The target was a bacterial CHY-type domain-containing protein.

Target sequence: MVNVYGNTVDNETRCIHYQSYLDIIAIKFKCCGKYYPCYKCHNENESHATRRWSKEEFDERAILCGHCGYELTINEYMMTETCPHCKSHFNNRCKYDYHHYFRM

Starting minibinder: QISRLEFMKTPEYKRMLKRLTAHYRAMREYRRNGYSEAERRALIRAARRLLRKMGKNKYYALLRRGITEALALLKADGQ

Every structure and binding change described here was computed rather than measured.

## Variant 1

L5K, R41Q and L63M together gave better predicted binding than the starting binder. Positions 5 and 41, in helices 1 and 3, had no lasting target contact before or after. In helix 4, M63 grazed target Q19 as leucine had, while neighbouring L62 gained contact with target H17. No single mutation could be credited, and all three entered the working design.

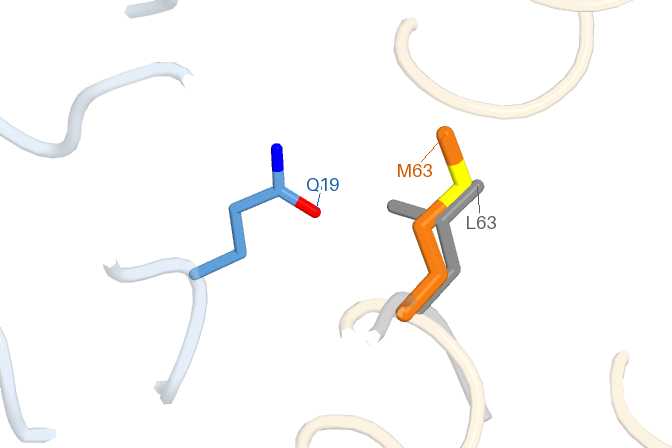
L63M beside target Q19, with the old side chain gray, the new one orange and target residues blue. In every panel, a dashed line is a polar contact in that particular model; the text follows the consensus of the predictions, so the two can differ.

## Variant 2

With L17F and Y24F in helix 2, the complex was predicted to be far less stable. Binder L17 had rested against target V9, while Y24 lay against target R14, Q19, S20 and Y21, hydrogen bonding to the backbone of Q19 and Y21. The variant could not be placed reliably, leaving the effects of added bulk and a missing hydroxyl unresolved.

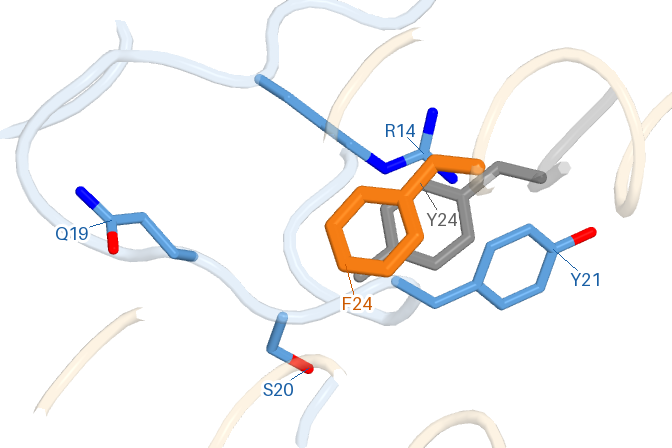
Y24F among target R14, Q19, S20 and Y21.

## Variant 3

L17M came next, and predicted binding rose. Methionine kept leucine's contact with target V9 and also reached Q19. Its longer, unbranched side chain probably fitted this loop surface more easily. M17 joined the working design.

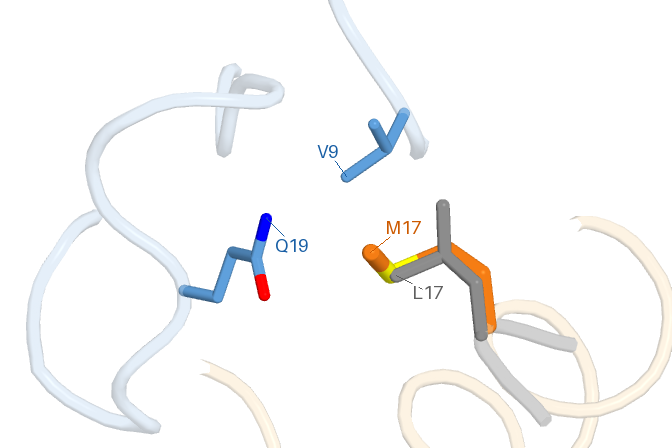
L17M with target V9 and Q19.

## Variant 4

For R25N in helix 2, modelled binding went down. Arginine had made no consistent contact, and asparagine only brushed target E12. Binder K5 gained a salt bridge to target E44 and binder T21 a hydrogen bond to target D10, but Y24 lost contact with target Q19, which may have outweighed those gains.

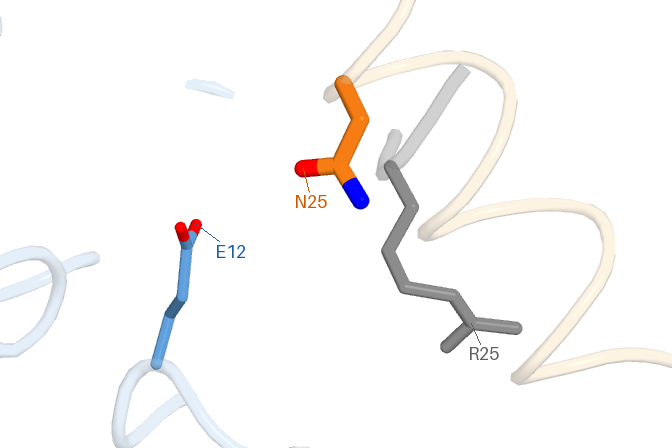
R25N near target E12.

## Variant 5

Changing the binder by L62A left predicted binding about the same. This helix 4 leucine had skimmed target I16, H17 and Q19, whereas alanine sat against Q19. Binder M8 and Y13 picked up contacts with target N7 and V9, respectively. A large side chain seemed unnecessary here, but the working design kept leucine.

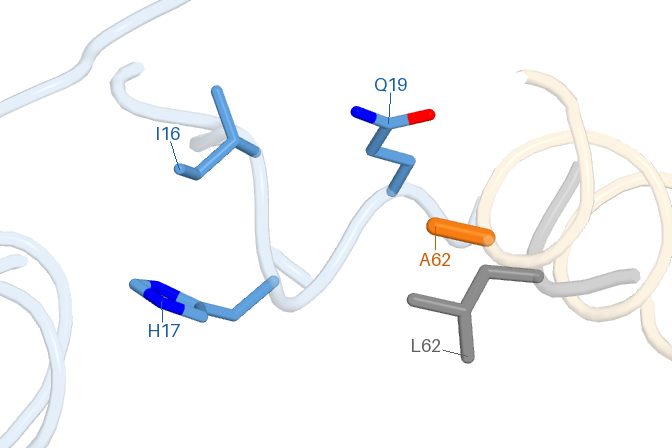
L62A with target I16, H17 and Q19.

## Variant 6

The predicted affinity of H23F came out far behind the working design. Neither side chain at this helix 2 position engaged the target consistently, so the contacts did not explain the loss.

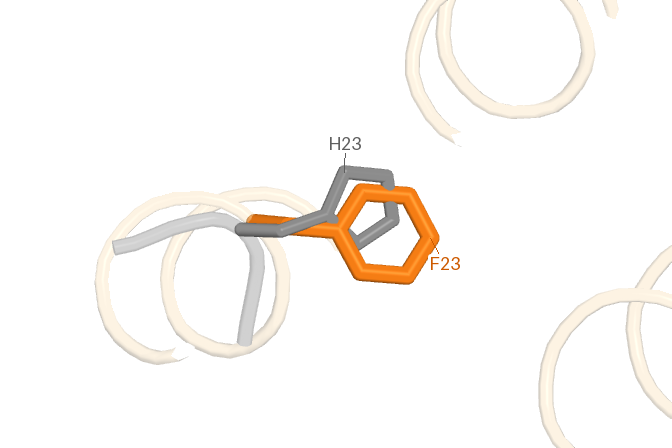
H23F, with no target residue close enough to draw.

## Variant 7

R4M, R28K and R32K together were predicted to be equivalent to the working design. Position 4, in helix 1, lost a faint contact with target I16. In helix 2, K28 preserved the salt bridge to target E12 and hydrogen bond to H67, shedding both the bond to S88 and a close approach to positively charged R14. K32 lost arginine's bond to target H67, while binder T21 gained contact with target V9. Gains and losses may have cancelled, and none of the mutations was kept.

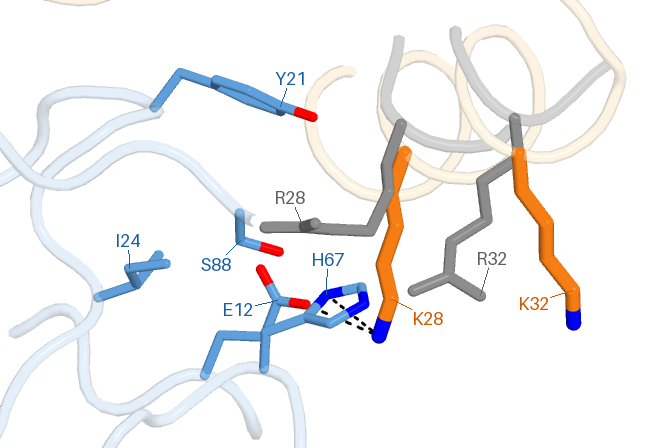
R28K and R32K with target E12, Y21, I24, H67 and S88.

## Variant 8

Given M17N and Y24H, the complex was expected to be much less stable. No dependable binding arrangement emerged. Both helix 2 residues became smaller and more polar, plausibly covering the target's V9 and Q19 to Y21 surface poorly, though their effects could not be separated.

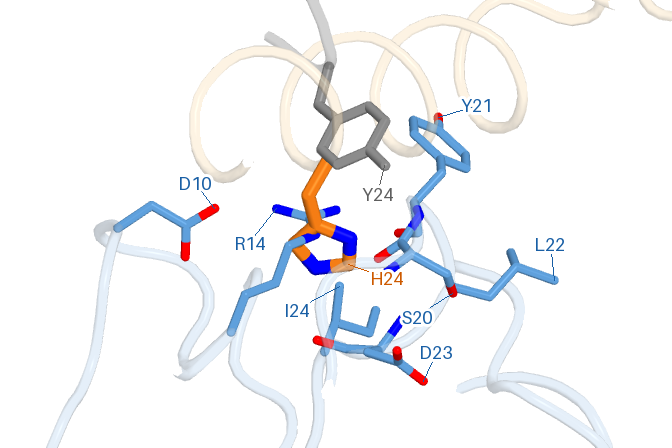
Y24H laid onto the earlier pose, with target D10, R14, S20, Y21, L22, D23 and I24.

## Variant 9

R4A and L71I were tried together, and binding rose in the prediction. Alanine gave up arginine's light touch on target I16, and position 71 in helix 4 made no regular contact with either side chain. The contacts offered no explanation for the gain. Both mutations entered the working design.

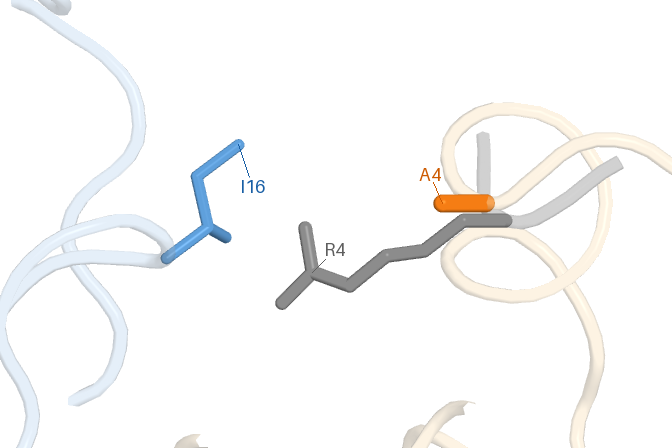
R4A near target I16.

## Variant 10

With K18R, predicted binding stayed put. The swap preserved a positive charge at a helix 2 position where neither residue held on to the target. Lysine remained.

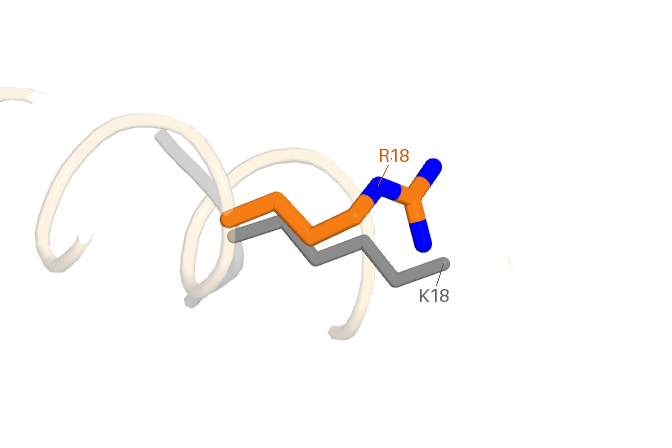
K18R, with no target residue within drawing range.

## Variant 11

The binder then received M17L, and the predicted outcome was a steep decline. Methionine had bridged target V9 and Q19, and the leucine variant had no trustworthy placement. Earlier designs had docked with leucine here, so the size of the loss suggested a dependence on the surrounding sequence, which now included A4 and I71.

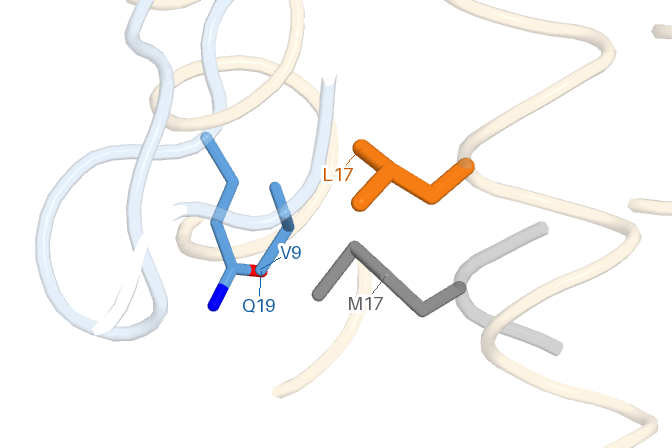
M17L laid onto the earlier pose, with target V9 and Q19.

## Variant 12

For E69V, predicted affinity fell far short of the working design. This helix 4 glutamate had hydrogen bonded to target S20, which valine's side chain cannot do. The model could no longer position the binder with confidence, suggesting that this polar contact helped anchor it.

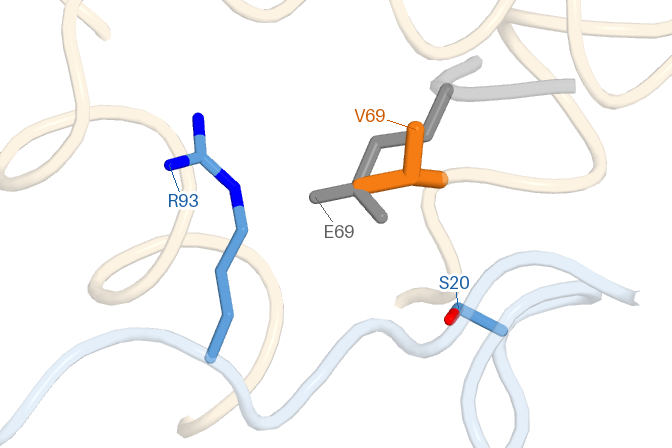
E69V with target S20 and R93.

## Variant 13

Y24Q with M63W gave much worse predicted binding. Glutamine removed the helix 2 ring that lay across target R14 and Q19 to Y21. Tryptophan added bulk in helix 4, where M63 had made a backbone hydrogen bond with target Q19. The docking became uncertain, and either mutation could have been responsible.

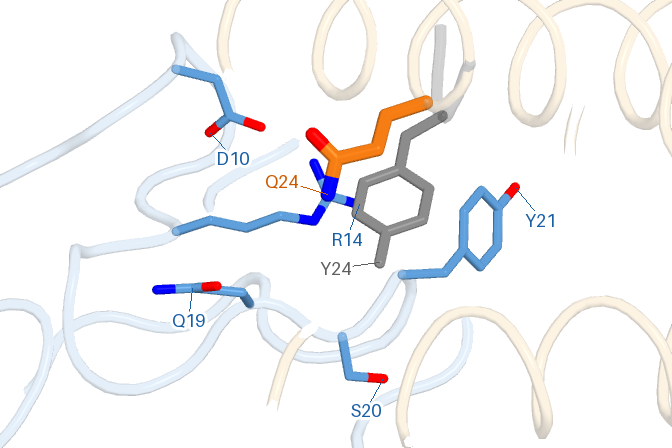
Y24Q laid onto the earlier pose, with target D10, R14, Q19, S20 and Y21.

## Variant 14

With Y24F alone, the complex was predicted to be less stable. Phenylalanine still lay against target R14, Q19, S20 and Y21, but the hydrogen bond to the Q19 backbone was gone. The ring apparently supplied the fit and the hydroxyl added grip. The loss was milder than in variant 2, hinting that L17F had contributed there, although the backgrounds differed.

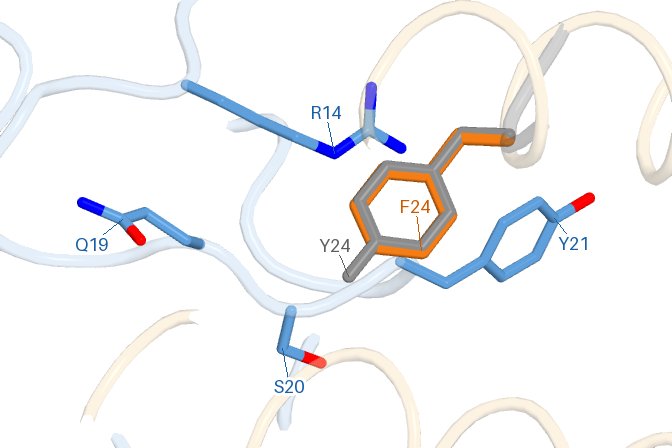
Y24F with target R14, Q19, S20 and Y21.

## Variant 15

M17R and T21R were tried in helix 2, and modelled binding dropped sharply. R17 kept contact with target V9, formed a salt bridge with D10 and hydrogen bonded to Q19. R21 stayed against target D10 and bonded to the V9 backbone. However, binder Y24 lost its packing with target Q19, and M63 lost its backbone bond to that residue. The new polar contacts seemed a poor trade for the original fit.

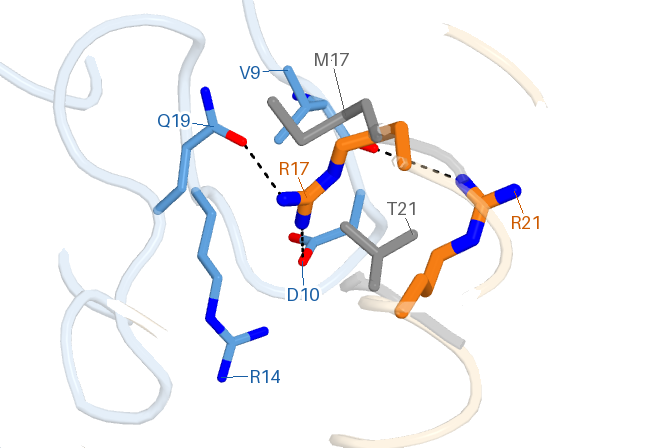
M17R and T21R with target V9, D10, R14 and Q19.

## Variant 16

For L62I, computed binding barely moved. Isoleucine kept leucine's contact with target H17 and added Q19. Like the earlier alanine, it suggested that this helix 4 site tolerated different aliphatic shapes. The mutation was not retained.

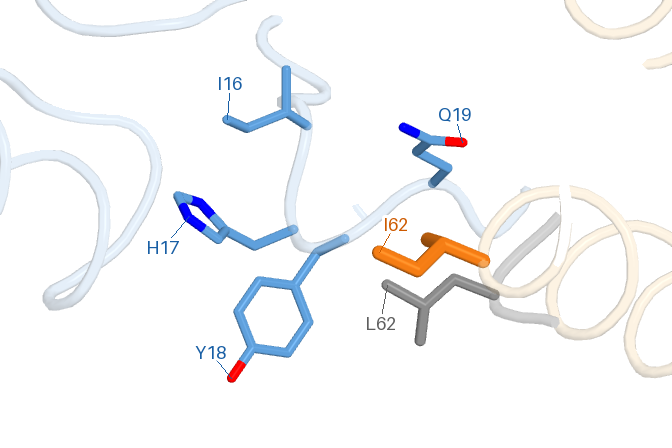
L62I with target I16, H17, Y18 and Q19.

## Variant 17

Introducing L20F, T21S and M27F into helix 2 brought a large predicted decline. Binder L20 had grazed target Q19, T21 had rested on target D10, and M27 on target Y21. No convincing complex was obtained. The added rings may have crowded the interface, or serine may have covered too little of it.

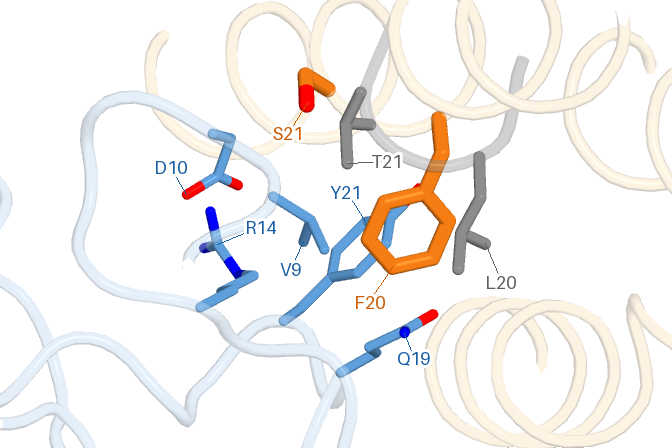
L20F and T21S with target V9, D10, R14, Q19 and Y21.

## Variant 18

The expected affinity of Y13F, R31E and M63P together came out well behind the working design. In helix 2, F13 traded faint contacts with target I16 and Q19 for firmer ones with V9 and Q19, and E31 touched and hydrogen bonded to target Y21, which arginine had only skimmed. Binder K5 also gained contacts with target I16 and E44, and T21 bonded to target D10.

Proline, however, lacks a backbone NH and tends to distort helices, and position 63 lost its backbone bond to target Q19. Binder Y24, E69 and L73 lost their respective interactions with target Q19, S20 and L22. A disturbed helix 4 was a plausible cause, though no mutation was isolated.

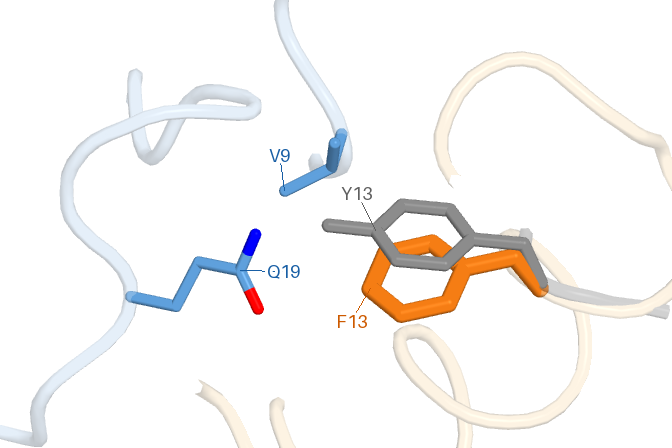
Y13F with target V9 and Q19, the old binder laid onto the new pose.

## Variant 19

R31F gave worse predicted binding than the working design. Phenylalanine settled against target Y21, where the helix 2 arginine had made only glancing contact, but binder E69 lost its hydrogen bond to target S20. As with E69V, that loss may have been the deciding factor.

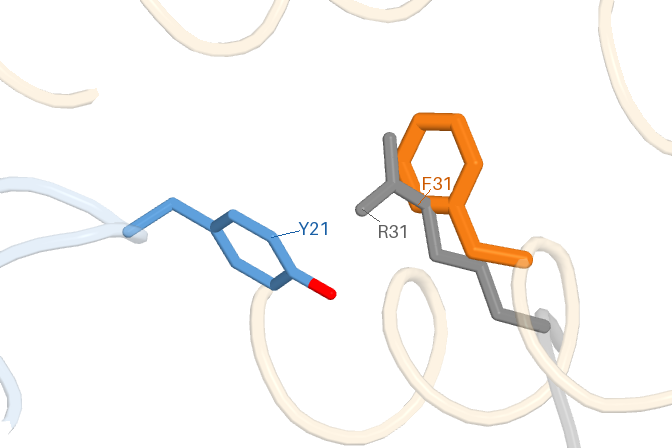
R31F beside target Y21.

## The resulting design

The best design was variant 9, carrying R4A, L5K, L17M, R41Q, L63M and L71I. It was predicted to bind far better than the starting binder, with a confidently modelled interface.

Final sequence: QISAKEFMKTPEYKRMMKRLTAHYRAMREYRRNGYSEAERQALIRAARRLLRKMGKNKYYALMRRGITEAIALLKADGQ

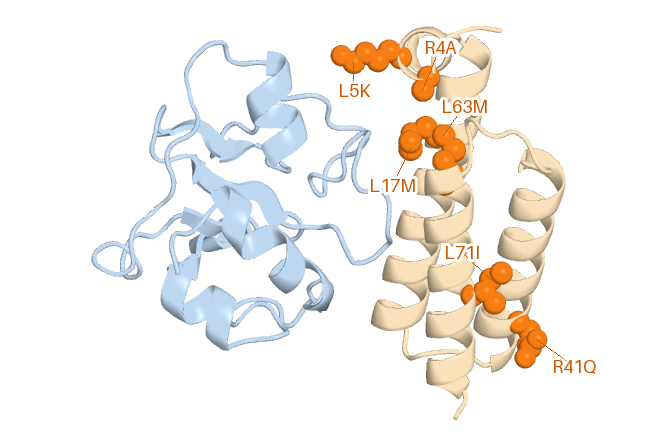
The final complex, with the target pale blue, the binder pale orange and side chains changed from the start as orange spheres.

The predictions favored a binder that fitted helices 2 and 4 against the target's loops, especially Q19 to Y21. They preferred tyrosine at binder position 24 for both ring and hydroxyl, flexible methionine at 17 to span target V9 and Q19, and glutamate at 69 to hydrogen bond with target S20.

Around these, binder M8 met target I16, T21 met D10, M27 met Y21, and L73 met Y21 and L22, while M63 made its backbone bond with target Q19. Binder position 28 paired a positive charge with target E12, and lysine appeared workable there. Position 62 accepted leucine, isoleucine or alanine.

The predictions argued against replacing binder Y24, M17 or E69, and against phenylalanine at 23 or 31. Tryptophan or proline at 63 remained suspect, having appeared only alongside other mutations. Above all, new contacts did not pay when they came at the expense of the existing hold on target Q19 and S20.